# Mutating a nanobody against ribose-5-phosphate isomerase B

Target, ribose-5-phosphate isomerase B: MLFFANDHAGVKLKNVLLQYCLDNHIEHSDLGVSSDSKVDYPDVADLLCKEISLEKESKGILICGSGIGMSIAANRYGHIRAALCLNPYMSILSRKHNDANVLCLGERLIGNEIAIAIVESFLYTDFEGDRHIQRVAKLSGNI

Starting nanobody (VHH): QVQLQESGGGLVQPGGSLRLSCAASGTTIANRFVGWYRQAPGKERELVASIFSGGVIIYAESVEGRFTISRDNVKNTLYLQMNSLKPEDTAMYYCRDERTKSWGQGTQVTVSS

Computed backbone of the complex, before any changes:
Amino acid sequence: MLFFANDHAGVKLKNVLLQYCLDNHIEHSDLGVSSDSKVDYPDVADLLCKEISLEKESKGILICGSGIGMSIAANRYGHIRAALCLNPYMSILSRKHNDANVLCLGERLIGNEIAIAIVESFLYTDFEGDRHIQRVAKLSGNI
Amino acid sequence: QVQLQESGGGLVQPGGSLRLSCAASGTTIANRFVGWYRQAPGKERELVASIFSGGVIIYAESVEGRFTISRDNVKNTLYLQMNSLKPEDTAMYYCRDERTKSWGQGTQVTVSS
């Protein structure tokens, strides 16, 4: 299951990515918010992070103006490995080496076609495992 | 079911050129996330170049400026034009449909004097 959540600054980009999911038959759940909602980004990140399950291998996409606040807030959770990505190379590496399960995007920082490339990289790049397993495990031990 | 078949590999001298082809059947590659990978002896398979659904293209740093990925939607074929070939480009080259994770059989490229 792929979850989406955004603050007011990320509504347009979320809608582009939701249409991409519909066009490509990708199962997803939109947790909000709509353009009329006044919410603080940590509350949006909390909503999505609570839906993410390591057992079910669910993934999430958090969108705000820059993506930075979403990344900071989401990484407060021990089961979350959130990556702020500005290009497809960052997204590929976040999956291959860091086993990222949450992608953070900034609507003000990236165009729509780059955002789709980042999301495709996030969805379809496998974690490499090997020596990265032990390094990734240390992230959960500090929370 | 998706089937991918690479061709165009061979033996070439350093500085030479080759054009690889990947014919697809069972799917269209137009507007799909597809790419080229390579595997040198004793190494892991690595990304060479990708085209994303929206048309964005990325290259591995080691090939940027020398290789060009493209596709022909009419022929349903993915291409890799390889120029200024170096001995380190020697590998088995594979095309992949990233969405279905389907691989071709591979085509060997050998760069040797």
């Amino acid at each position: 299951m792929l979850f989406f959540a955004n603050d007011h600054a990320g509504v347009k980009l979320k809608n582009v990515l939701l249409q991409y999911c519909l066009d490509n038959h990708i199962e997803h759940s939109d947790l909000g918010v709509s353009s009329d909602s006044k919410v603080d980004y940590p509350d949006v990140a909390d909503l999505l992070c609570k839906e993410i399950s390591l057992e079910k291998e669910s993934k999430g996409i958090l969108i705000c103006g820059s993506g930075i606040g979403m990344s900071i807030a989401a990484n407060r959770y021990g089961h979350i490995r959130a990556a702020l990505c500005l290009n497809p190379y960052m997204s590929i590496l976040s999956r291959k080496h860091n086993d990222a399960n949450v992608l953070c995007l900034g609507e003000r920082l990236i165009g729509n076609e780059i955002a789709i490339a980042i999301v495709e990289s996030f969805l379809y790049t496998d974690f490499e495992g090997d020596r990265h397993i032990q390094r990734v495990a240390k992230l959960s031990g500090n929370i | 079911q998706v089937q991918l078949q690479e061709s165009g590999g061979g033996l070439v001298q350093p500085g030479g050129s080759l054009r690889l082809s990947c014919a697809a059947s069972g799917t269209t590659i137009a507007n799909r996330f597809v790419g080229w990978y390579r595997q040198a002896p004793g190494k892991e398979r690595e990304l060479v170049a990708s085209i994303f659904s929206g048309g964005v293209i990325i290259y591995a740093e080691s090939v940027e400026g020398r290789f060009t990925i493209s596709r022909d939607n009419v022929k349903n074929t993915l291409y890799l034009q390889m120029n200024s070939l170096k001995p380190e480009d020697t590998a088995m080259y594979y095309c992949r449909d990233e969405r279905t994770k389907s691989w071709g059989q591979g085509t060997q490229v050998t760069v040797s004097s």

Numbering runs sequentially along each chain, without an antibody scheme. All structures and binding changes here were computed, and none was confirmed by experiment.

The site was mostly helical. In the starting model, the nanobody's CDR1 residue Phe33 rested on target Glu120 and Tyr124. In CDR2, Phe52, Val56 and Ile58 covered a patch including target Pro88, Tyr89, Ile114 and Ala117, while Ser53 hydrogen-bonded to Glu120. From CDR3, Arg99 reached target Asn24 and Lys101 reached Asp126.

Each variant was built on the best design so far, called the parent, and compared with it.

## Variant 1

Carrying Phe33 to Ile, Ser53 to Thr and Arg99 to Val, the nanobody was predicted to bind far worse than the parent. No reliable pose emerged. Valine cannot reproduce arginine's hydrogen bonds to target Asn24, and isoleucine lacks the ring that lay against Glu120 and Tyr124. Threonine kept a hydroxyl, but its effect could not be separated from the others.

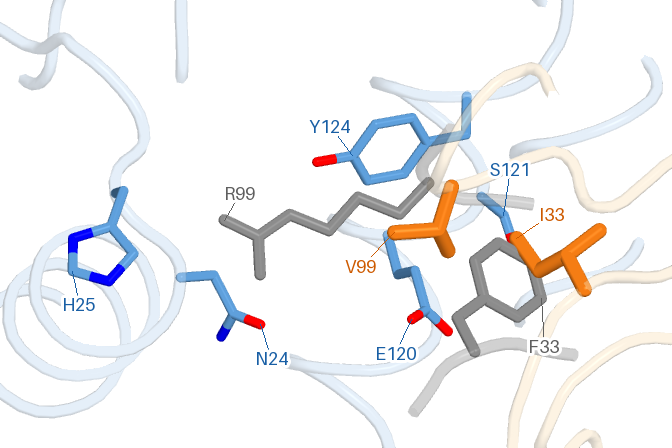
Arg99 to Val and Phe33 to Ile near target Asn24, Glu120 and Tyr124, with old side chains gray, new ones orange and target residues blue. In every panel, a dashed line is a polar contact in that particular model; the text goes by what most predictions agree on, which may be fewer bonds.

## Variant 2

Gly54 to Phe with Val56 to Leu was expected to weaken binding sharply. Gly54 had only grazed target Glu113, while Val56 sat against Glu113, Ile114 and Ala117. Enlarging both CDR2 residues may have crowded that helix, though the model could not place the variant well enough to tell.

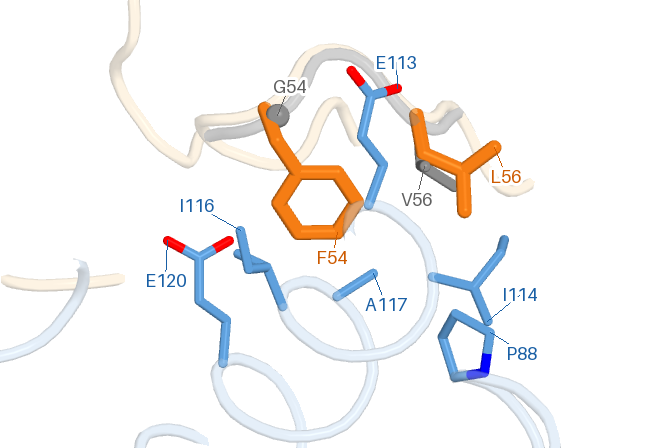
Val56 to Leu and Gly54 to Phe, laid onto the parent's pose, near target Glu113, Ile114 and Ala117.

## Variant 3

Phe33 to Leu plus Ile58 to Arg, compared with the parent, was predicted to reduce affinity greatly. The pose became uncertain. Leucine removed the aromatic face at position 33, and arginine brought a charge where isoleucine had met the rings of target Pro88 and Tyr89. Either could have been costly.

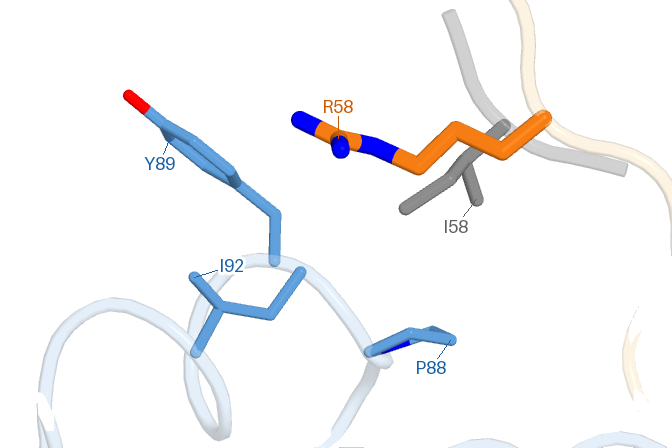
Ile58 to Arg beside target Pro88, Tyr89 and Ile92.

## Variant 4

The combination of Phe52 to Gly, Ser53 to Tyr and Lys101 to Arg was classed by the prediction as strongly affinity-reducing. It had no dependable pose. Phe52 had spanned target Pro88, Ala117 and Glu120, so glycine plausibly left a hole. Tyrosine replaced the small serine bonded to Glu120, while arginine kept the charge that had paired with Asp126.

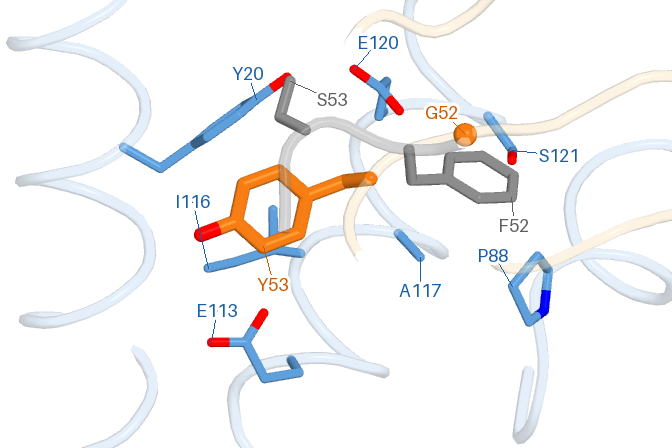
Ser53 to Tyr and Phe52 to Gly near target Tyr20, Pro88, Ala117 and Glu120.

## Variant 5

With Phe33 to Ser, Ile58 to Val and Tyr59 to Ile, the modelled complex was likely much looser than the parent's. Serine and valine offered less nonpolar surface to target Tyr124 and Pro88, respectively. Tyr59 had bonded to target Tyr89 through its backbone, which isoleucine could also do in principle, but no trustworthy pose was available to check.

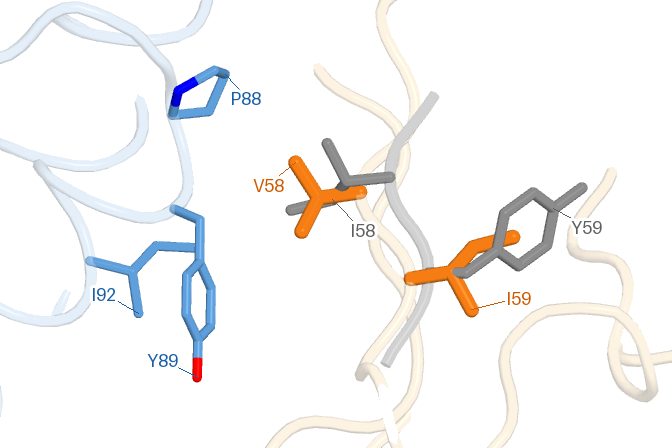
Ile58 to Val and Tyr59 to Ile beside target Pro88 and Tyr89.

## Variant 6

Bearing Phe33 to His, Phe52 to Trp and Lys101 to Val, the nanobody was predicted to bind much more weakly. Its placement was unresolved. Histidine is smaller and more polar than phenylalanine, and tryptophan may have been too bulky over target Ala117. Valine also ruled out the salt bridge to Asp126.

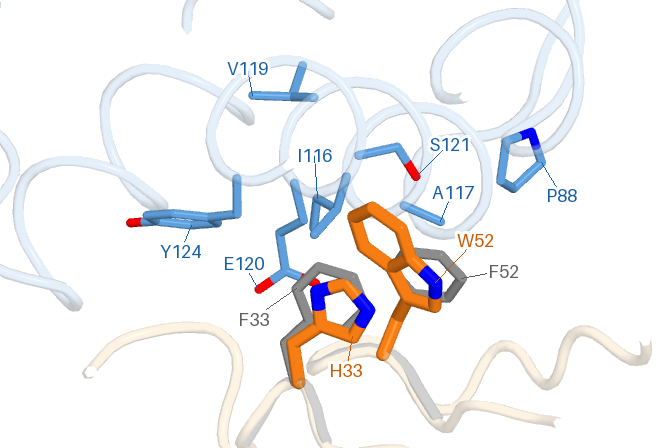
Phe52 to Trp and Phe33 to His, laid onto the parent's pose, near target Pro88, Ala117, Glu120 and Tyr124.

## Variant 7

Thr28 to Ser, Phe33 to Tyr and Thr100 to Ser together were expected to improve binding. Tyr33 kept the ring's contacts with target Glu120 and Tyr124 and added Ser121. Positions 28 and 100 made no lasting target contact before or after. That made the slightly longer aromatic a plausible explanation, although it was never tested alone. This variant became the parent.

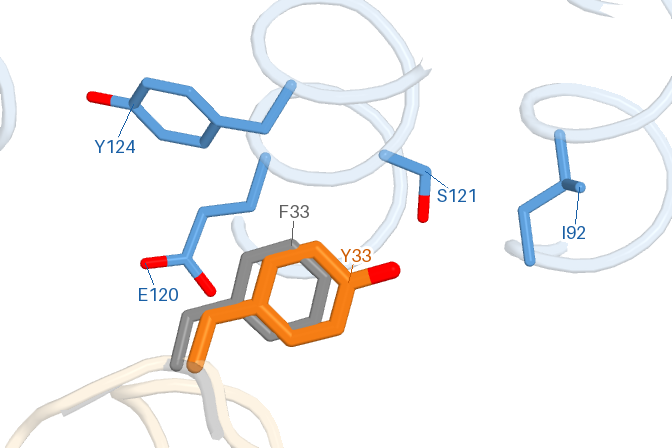
Phe33 to Tyr among target Ile92, Glu120, Ser121 and Tyr124.

## Variant 8

Val34 to Met, Ser53 to Tyr and Ile57 to Thr were predicted to enhance affinity over the new parent. Tyr53 gave up serine's side-chain hydrogen bond to target Glu120 but kept the backbone one, and its ring reached Tyr20, Asn24 and Ile116. Binder Lys101 gained a hydrogen bond to the target's Tyr124 backbone.

The added packing may have offset the lost bond. Positions 34 and 57 had no consistent target contact in either form, though they could have acted indirectly. All three mutations were carried forward.

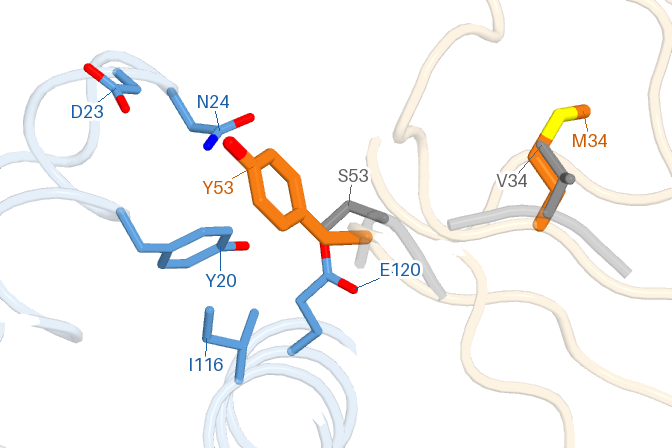
Ser53 to Tyr and Val34 to Met, with target Tyr20, Asn24, Ile116 and Glu120.

## Variant 9

The prediction classed Tyr53 to Ser with Gly54 to Lys as affinity-enhancing. Serine surrendered the ring's packing and restored the second hydrogen bond to target Glu120. Where glycine had just brushed Glu113, Lys54 lay against both Glu113 and Ile116. Elsewhere on the binder, Arg99 gained packing on target Asn24, while Lys101 lost its Tyr124 backbone bond and its packing on Asp126.

Lysine may have let the loop cover Ile116 while serine satisfied Glu120. Its charge also suited the acidic surroundings, although no salt bridge to Glu113 was modelled. The pair entered the parent together.

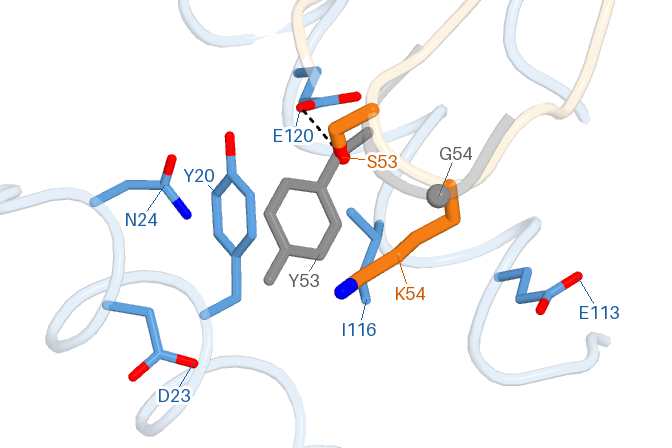
Tyr53 to Ser and Gly54 to Lys near target Tyr20, Glu113, Ile116 and Glu120.

## Variant 10

The complex bearing Phe52 to Asn and Ser53 to Tyr was predicted to be far looser than the parent's. No convincing pose was found. Tyr53 had been accommodated in variant 8, which pointed suspicion at Asn52, a small polar replacement for a ring that now touched target Pro88, Ala117, Glu120 and Ser121. However, Tyr53 also had a new neighbor in Lys54.

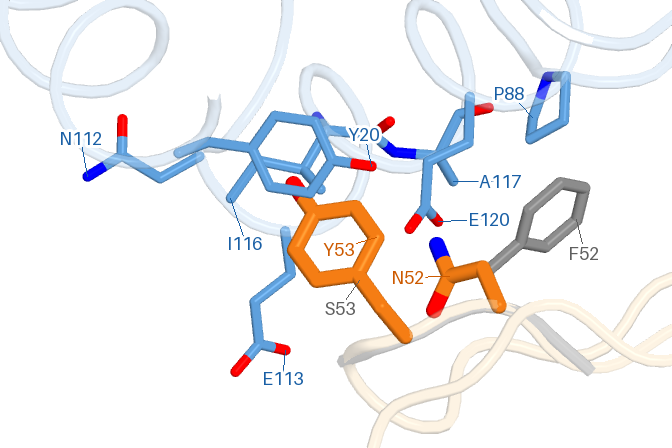
Phe52 to Asn and Ser53 to Tyr, laid onto the parent's pose, near target Tyr20, Pro88, Ala117 and Glu120.

## Variant 11

Carrying Tyr33 to Val, Phe52 to Ile and Ser53 to Leu, the nanobody was computed to bind far worse. It could not be placed reliably. Both rings around target Glu120 and Ser121 were gone, along with the serine hydroxyl, suggesting that hydrophobicity alone could not stand in for their shapes and hydrogen bonding.

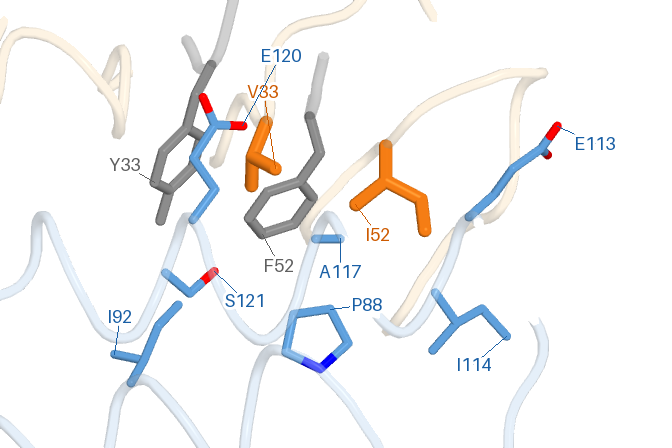
Phe52 to Ile and Tyr33 to Val near target Pro88, Ala117, Glu120 and Ser121.

## Variant 12

Tyr33 to Trp with Ser53 to Gly was expected to weaken binding greatly. Trp33 kept tyrosine's contacts, added target Ile92 and made a backbone hydrogen bond to Glu120, while binder Lys101 regained its bond to the Tyr124 backbone. But Gly53 lost both of serine's bonds to Glu120, Phe52 came away from Glu120, and Lys54 left Ile116. The loosening of CDR2 apparently outweighed the gains, whichever mutation caused it.

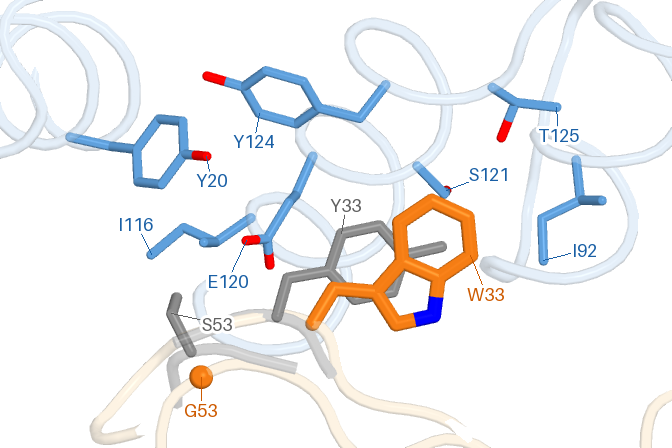
Tyr33 to Trp and Ser53 to Gly near target Ile92, Glu120, Ser121 and Tyr124.

## Variant 13

Ser53 to His plus Arg99 to Met, relative to the parent, was predicted to reduce affinity substantially. His53 traded the side-chain bond to target Glu120 for packing on Tyr20 and Ile116, much as tyrosine had. Met99 still touched Tyr124 but lost arginine's packing and hydrogen bond with Asn24. Since a similar trade at position 53 had been tolerated, the missing arginine was a reasonable suspect.

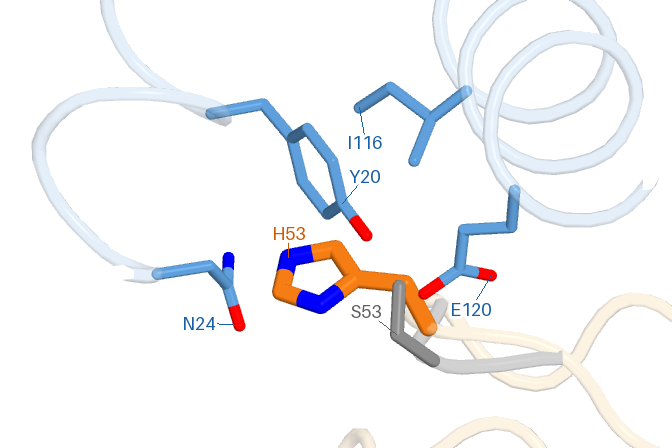
Ser53 to His beside target Tyr20, Ile116 and Glu120.

## Variant 14

Val56 to Lys, Ile58 to Tyr and Arg99 to Gln fell in the strongly affinity-reducing class in the prediction. Lys56 kept target Glu113 and Ile114 but lost Ala117, and Tyr58 touched Tyr89 instead of Pro88. Gln99, though polar, held only Tyr124, perhaps being too short to reach Asn24. The loss may have been shared between the two loops.

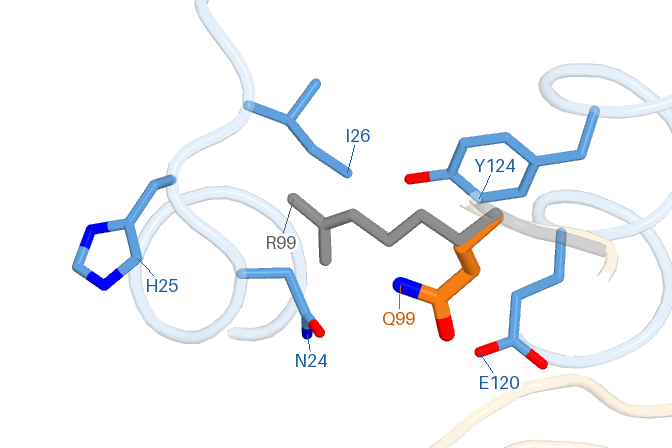
Arg99 to Gln near target Asn24, His25 and Tyr124.

## Variant 15

With Tyr33 to Leu, Ile58 to Pro and Glu98 to Asp, the modelled complex was likely far weaker than the parent's. No credible pose was obtained. Leucine again removed the ring from target Tyr124, and proline could have distorted the binder's backbone opposite Pro88. Glu98 had only skimmed Tyr124, so its contacts offered little explanation.

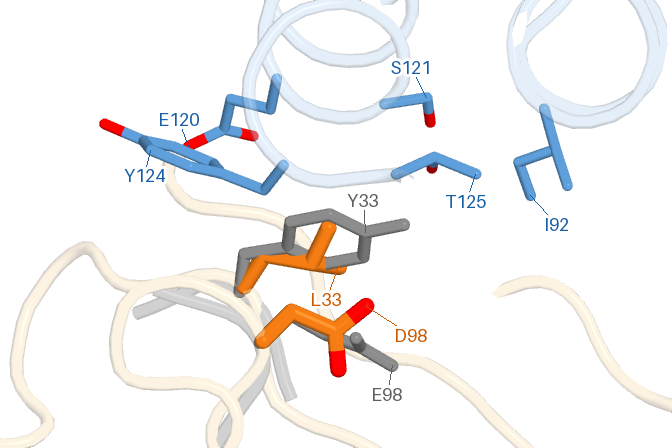
Tyr33 to Leu and Glu98 to Asp near target Glu120, Ser121 and Tyr124.

## Variant 16

Bearing Ser53 to Asn, Val56 to Lys and Ile58 to Tyr, the nanobody was predicted to bind much worse. The pose shifted. Asn53 touched target Tyr20 and kept only the backbone bond to Glu120. As in variant 14, Lys56 lost Ala117 and Tyr58 exchanged Pro88 for Tyr89. With Arg99 retained this time, the repeat suggested that this larger pair fitted the patch poorly.

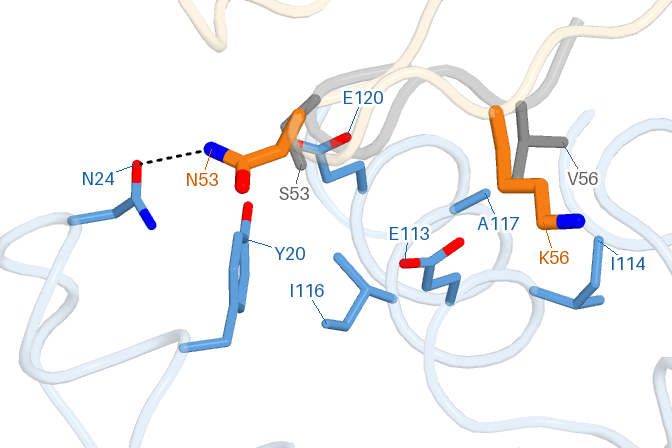
Ser53 to Asn and Val56 to Lys near target Tyr20, Glu113, Ala117 and Glu120.

## The best design and what the target wants

Variant 9 was best overall, with a confidently modelled interface and far better predicted binding than the start. It carried Thr28 to Ser, Phe33 to Tyr, Val34 to Met, Gly54 to Lys, Ile57 to Thr and Thr100 to Ser.

Final sequence: QVQLQESGGGLVQPGGSLRLSCAASGTSIANRYMGWYRQAPGKERELVASIFSKGVTIYAESVEGRFTISRDNVKNTLYLQMNSLKPEDTAMYYCRDERSKSWGQGTQVTVSS

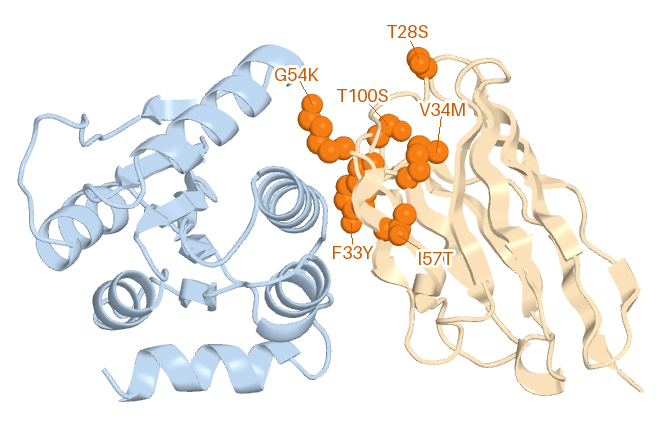
The whole final complex, with the target pale blue, the binder pale orange and side chains that differ from the start as orange spheres.

Every variant combined mutations, so preferences at single positions remain inferences. The predictions favored two six-membered aromatic rings on the binder: Tyr33 against target Glu120, Ser121 and Tyr124, and Phe52 over Pro88, Ala117, Glu120 and Ser121. Every variant that replaced Phe52, or put something other than Phe, Tyr or Trp at position 33, lacked a reliable pose.

At binder position 53, the predictions favored keeping the backbone bond to target Glu120. Serine added a second bond, though tyrosine was also workable. Beside it, Lys54 covered Glu113 and Ile116. The compact, nonpolar Val56 and Ile58 suited target Ala117 and Pro88, respectively.

CDR3 fared best with long, positive side chains: Arg99 reaching target Asn24 and Tyr124, and Lys101 forming a salt bridge with Asp126. The binder's framework Glu44 sat near target Glu128, a possible repulsion that went untested.

On these predictions, the changes to avoid were stripping either ring, putting glycine at 53 alongside tryptophan at 33, enlarging 56 and 58 together, and giving up Arg99's reach to Asn24.